# Editing a nanobody against a putative translation initiation inhibitor

The starting design was a nanobody modelled against a loop-rich surface of a putative translation initiation inhibitor from Alphaproteobacteria. Nothing was measured in the laboratory: all structures and effects on binding are computed predictions.

Target: MRYAISSGSPFEKIGGYSRAIVDDDWVFISGTSGYVEGETEADDAVGQTKKALEIISSTLAEAGGGLRDIVSLRVYVARREDILDIAKHLGTVFQDPRPTNTTVTCGFVNDEIKVEIEVTARIRK

Starting nanobody: QVQLVESGGGLVQTGDSLRLSCAASGRTSLIYIMGWFRQAPGKERELVAAIRVASGRTYYADFAKGRFTISRDNAKNMLYLRMSSLKPEDTAVYYCAALVMLSSPSLANSKVYWGQGTQVTVSS

Numbering is sequential along each chain and follows no antibody scheme. The nanobody's Ile33, Phe37, Tyr59, Ala97, Leu99, Val112 and Trp114 covered a hydrophobic patch formed by target Pro10, Phe11 and Ile14. Its long third binding loop, CDR3, also supplied hydrogen bonds: Ser103 and Asn109 to target Glu116, Ser106 and Asn109 to the backbone of target Gly31, and Tyr113 to target Glu37. This design was the current lead at the outset, and each variant was made from, and compared with, the lead of the moment.

## Variant 1

Changing isoleucine 33 to threonine, serine 103 to threonine and serine 106 to arginine made the modelled interface deteriorate. Ile33 had rested against target Phe11 and Ile14, while the serines had bonded to target Glu116 and Gly31. No reliable pose emerged, so lost hydrophobic cover and crowding are only possible explanations.

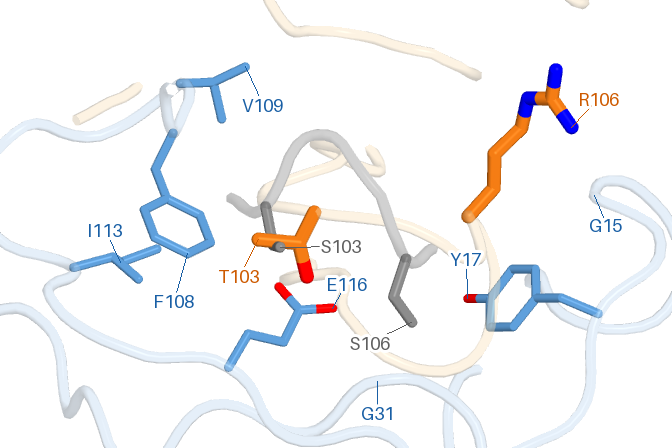
Serine 106 to arginine and serine 103 to threonine, laid onto the earlier pose near target Gly31 and Glu116, with old side chains gray, new ones orange and target residues blue. The close-ups each come from a single predicted structure, whose polar contacts are dashed; the description keeps to bonds found in a majority of the models.

## Variant 2

Edits of leucine 30 to serine, arginine 52 to phenylalanine and asparagine 109 to aspartate left the modelled interface about level and were not kept. Ser30 lost most contact with target Val109, and Phe52 replaced a hydrogen bond to the target's Ile14 backbone with packing. Asp109 bonded to target Ser33, but lost the bonds to Gly31 and Glu116 and brought a like charge near the latter. New packing, including Ala108 against target Tyr17, may have offset these costs.

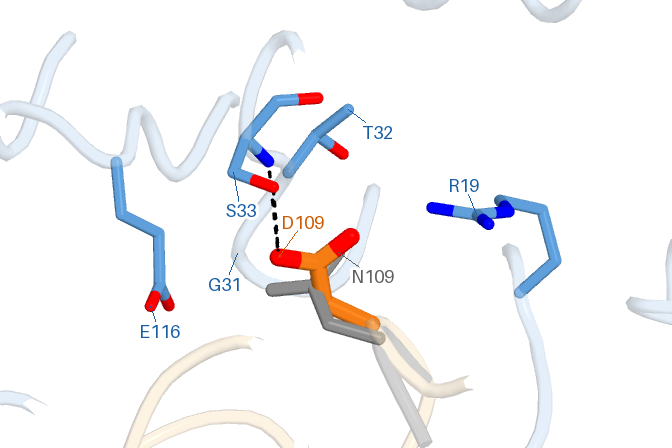
Asparagine 109 to aspartate beside target Gly31, Thr32, Ser33 and Glu116.

## Variant 3

With tyrosine 59 changed to phenylalanine, leucine 102 to phenylalanine and serine 103 to proline, the modelled interface deteriorated. The variant could not be placed with confidence. Proline lacks the hydroxyl that Ser103 offered target Glu116 and restricts the backbone, although its effect cannot be separated from those of the phenylalanines.

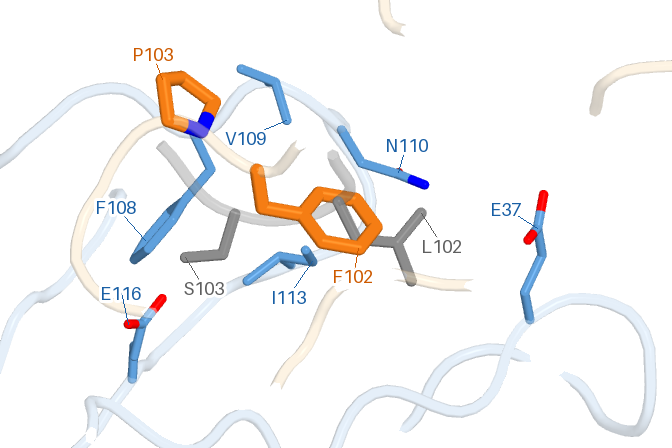
Serine 103 to proline and leucine 102 to phenylalanine, laid onto the earlier pose near target Val109, Asn110 and Glu116.

## Variant 4

Isoleucine 33 to proline was paired with serine 103 to arginine, and the modelled interface deteriorated. Arginine might seem a natural partner for target Glu116, but it needs much more room than serine. Proline may also have disturbed packing against target Phe11 and Ile14. The pose was too uncertain to decide.

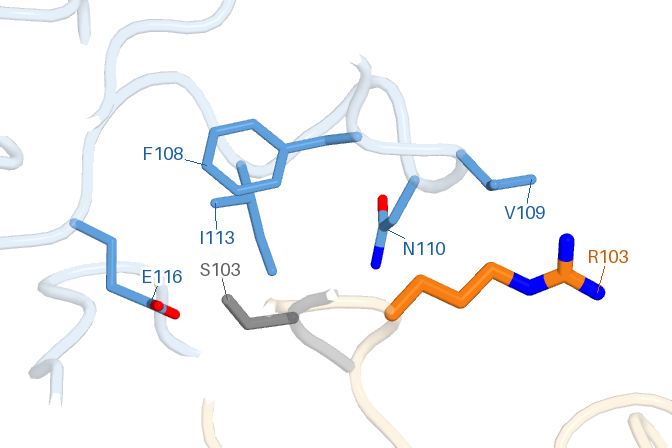
Serine 103 to arginine near target Phe108, Ile113 and Glu116.

## Variant 5

After edits of alanine 97 to tyrosine and serine 106 to glutamine, the modelled interface deteriorated. Both enlarged small residues that had lain directly against the target, Ala97 at Phe11 and Ser106 at Gly31. Crowding is plausible, though no dependable structure showed it.

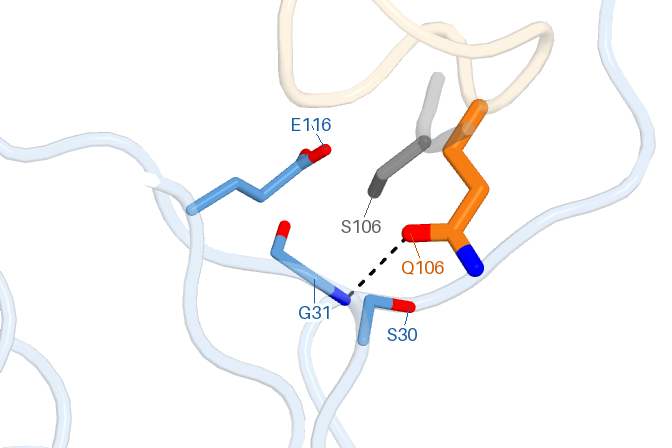
Serine 106 to glutamine near target Ser30, Gly31 and Glu116.

## Variant 6

This variant combined serine 104 to asparagine, serine 106 to glycine and asparagine 109 to arginine. The modelled interface deteriorated, and the pose was unresolved. Ser104 had made little contact, whereas Ser106 and Asn109 had both bonded to the target's Gly31 backbone, so disruption there is a reasonable inference.

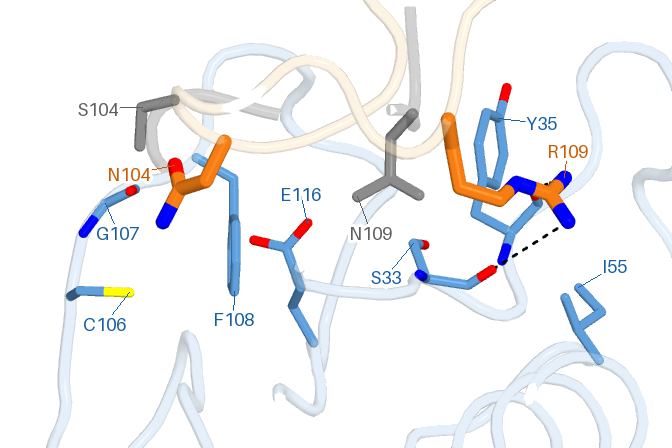
Asparagine 109 to arginine and serine 104 to asparagine, with target Ser33, Gly107, Phe108 and Glu116.

## Variant 7

Changing arginine 52 to isoleucine and asparagine 109 to serine made little difference to the modelled interface, and the current lead stayed. Ile52 lay against target Ile14, as phenylalanine had. Ser109 gave up contacts with target Thr32 and Ser33 but still bonded to Gly31 and Glu116, suggesting that a smaller polar residue could serve here.

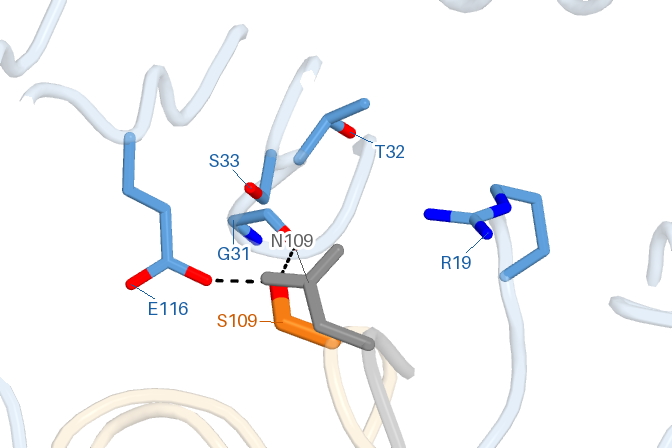
Asparagine 109 to serine beside target Gly31, Ser33 and Glu116.

## Variant 8

Alanine 50 to tyrosine, together with alanine 98 to glycine, caused the modelled interface to deteriorate. Both alanines had only grazed the target's hydrophobic patch, and no trustworthy pose was obtained. The contacts did not explain this result.

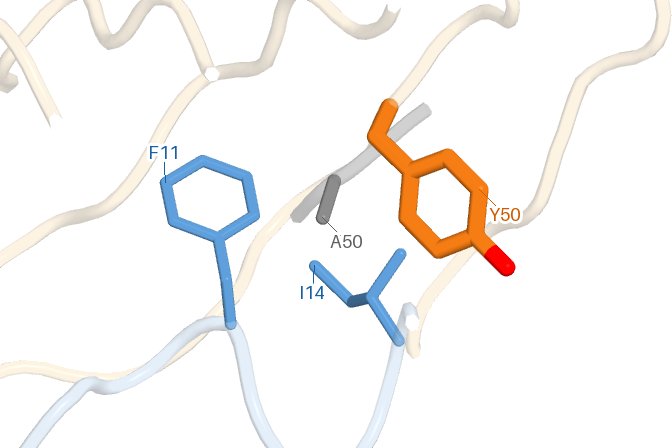
Alanine 50 to tyrosine near target Phe11 and Ile14.

## Variant 9

When arginine 27 was changed to aspartate, tyrosine 32 to arginine and serine 103 to leucine, the modelled interface deteriorated. Of these residues, only Ser103 had made a substantial contact, and a leucine side chain cannot hydrogen-bond to target Glu116. With the variant's placement uncertain, that explanation remained tentative.

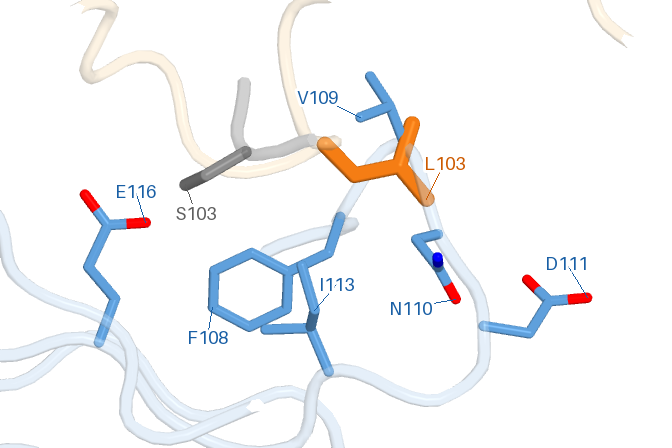
Serine 103 to leucine, laid onto the earlier pose near target Phe108, Ile113 and Glu116.

## Variant 10

The edits were serine 106 to aspartate, alanine 108 to isoleucine and serine 110 to glutamate. The modelled interface deteriorated, leaving no well-defined pose. Ser106 had bonded to target Gly31, while Ala108 and Ser110 had skimmed target Tyr17. Extra bulk, or negative charge near target Glu116, may have been unfavorable.

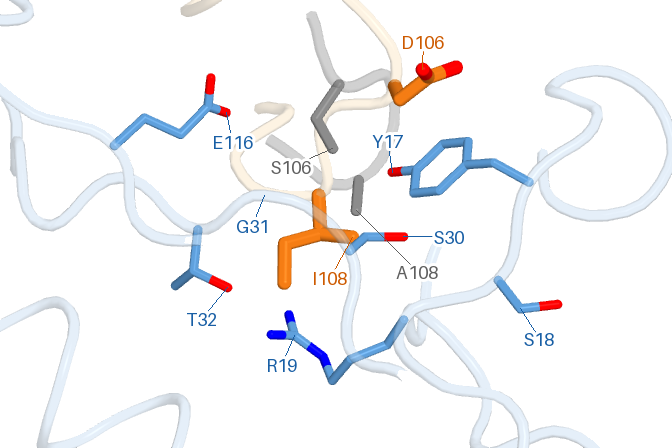
Alanine 108 to isoleucine and serine 106 to aspartate near target Tyr17, Arg19, Gly31 and Glu116.

## Variant 11

With leucine 102 changed to glutamine and proline 105 to threonine, the modelled interface improved. Both old residues had made only glancing contact. Gln102 formed backbone-to-backbone hydrogen bonds with target Val109 and Asn110, and also packed against and bonded to Asn110. Thr105 met target Tyr76 and hydrogen-bonded to Glu116, which proline could not do.

These gains apparently outweighed the loss of Gln1's bond to target Glu37 and Met101's packing against target Val109. Neither edit was tested alone, and both were carried forward in the current lead.

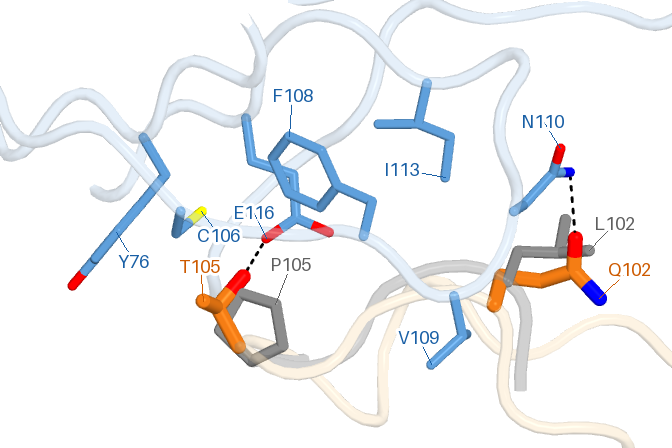
Leucine 102 to glutamine and proline 105 to threonine, with target Tyr76, Val109, Asn110 and Glu116.

## Variant 12

This variant combined serine 104 to glycine, lysine 111 to arginine and valine 112 to threonine. The modelled interface improved greatly. Arg111 kept the salt bridge to target Glu37 and added packing against it. Thr112, similar to valine in shape but bearing a hydroxyl, stayed against target Phe11 and exchanged packing at Pro10 for a hydrogen bond to Ser9. Elsewhere, Gln1 engaged target Tyr35 and Glu37.

Gly104 lost the bond that serine had made to the target's Gly107 backbone, and packing at target Asn110 and Tyr76 also lapsed. The benefit could not be assigned to a single edit, and all three joined the current lead.

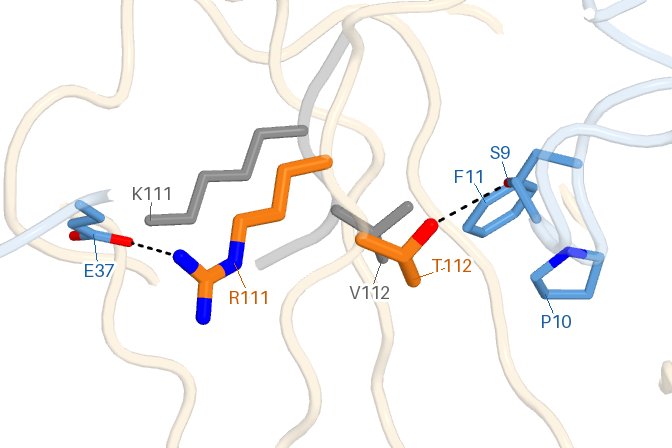
Valine 112 to threonine and lysine 111 to arginine, with target Ser9, Pro10, Phe11 and Glu37.

## Variant 13

Changing methionine 34 to threonine, serine 106 to tyrosine and tyrosine 113 to serine made the modelled interface deteriorate sharply. No convincing pose was found. Tyrosine may not fit where Ser106 met target Gly31, and serine is probably too short to reproduce Tyr113's bond and packing with target Glu37.

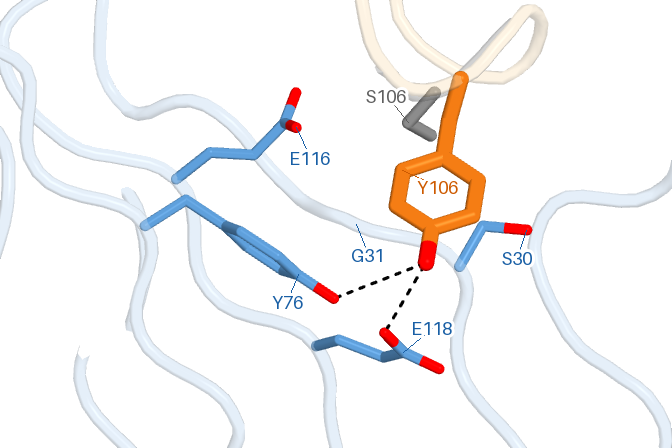
Serine 106 to tyrosine near target Gly31, Tyr76 and Glu116.

## Variant 14

Leucine 99 to tryptophan, methionine 101 to lysine and glutamine 102 to leucine brought a large deterioration in the modelled interface. Leu99 had fitted against target Phe11 and Tyr17, where tryptophan may be too bulky. Restoring Leu102 also removed a polar partner for target Asn110. Without a secure pose, both explanations were conjectural.

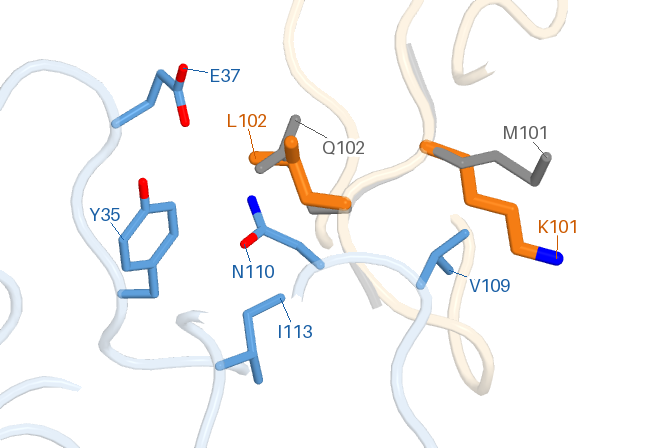
Glutamine 102 to leucine and methionine 101 to lysine near target Glu37, Val109 and Asn110.

## Variant 15

After edits of alanine 108 to aspartate and tyrosine 113 to phenylalanine, the modelled interface deteriorated severely. Asp108 gained packing and a salt bridge with target Arg19, but also approached the like-charged target Glu12. Phe113, lacking the hydroxyl, lost its hydrogen bond and most contact with target Glu37. Bonds from Gln1 to target Tyr35 and Thr112 to target Ser9 disappeared too. The new salt bridge evidently could not compensate.

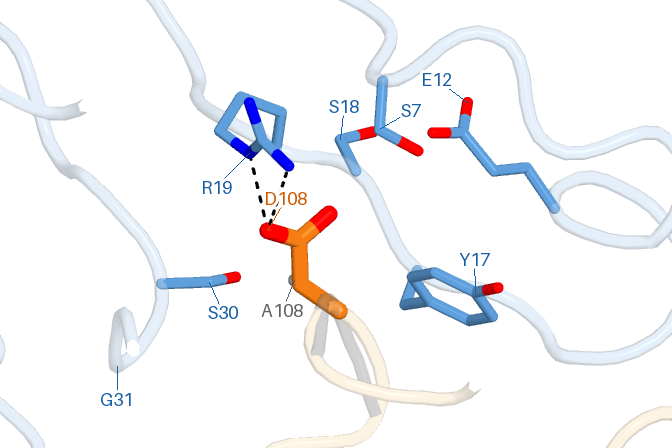
Alanine 108 to aspartate among target Glu12, Tyr17, Arg19 and Ser30.

## Variant 16

Serine 103 to tyrosine was paired with arginine 111 to lysine, and the modelled interface deteriorated greatly. Ser103 had packed against target Phe108 and bonded to Glu116 and the Val109 backbone, whereas tyrosine merely leaned on Val109. Lys111 kept the salt bridge to target Glu37 without the packing. Although Ser106 and Ala108 gained backbone bonds, Gln1, Gln102 and Asn109 lost hydrogen bonding, suggesting a wider rearrangement.

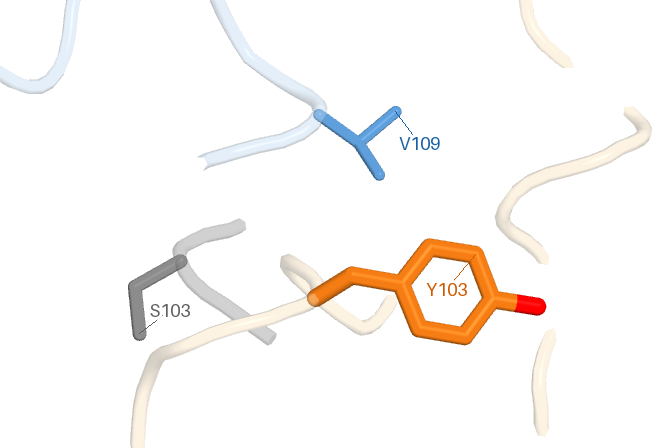
Serine 103 to tyrosine beside target Val109, with the old binder laid onto the new pose.

## The resulting design

Variant 12 was the best overall, with a confidently modelled interface that was greatly improved over the start. It carried Gln102, Gly104, Thr105, Arg111 and Thr112.

Final nanobody: QVQLVESGGGLVQTGDSLRLSCAASGRTSLIYIMGWFRQAPGKERELVAAIRVASGRTYYADFAKGRFTISRDNAKNMLYLRMSSLKPEDTAVYYCAALVMQSGTSLANSRTYWGQGTQVTVSS

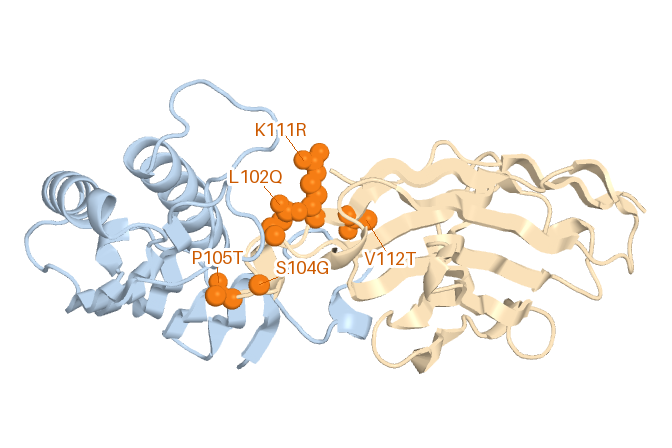
The whole final complex, with the target pale blue, the binder pale orange and side chains that differ from the start as orange spheres.

## What this target wants from a binder

The predictions favor hydrophobic cover over target Pro10, Phe11, Ile14 and Tyr17, supplied by binder Ile33, Phe37, Tyr59, Ala97, Leu99, Leu107 and Trp114. At its edge, Thr112 combines packing with a bond to target Ser9.

Around target Gly31 and Glu116, they favor compact polar side chains: binder Ser103, Thr105, Ser106 and Asn109. Binder Gln102 suits target Asn110, while Arg111 and Tyr113, assisted by Gln1, hold target Glu37. Binder position 52 appeared to tolerate hydrophobic replacements, and position 109 short polar ones.

The predictions argue against replacing binder Ser103 or Ser106, since every variant that did so fared worse. They also discourage bulky residues at binder positions 50, 97, 99 and 108, an acid near target Glu12, and loss of the binder's Tyr113 hydroxyl. Because edits always came in groups, each of these preferences is an inference about predicted binding.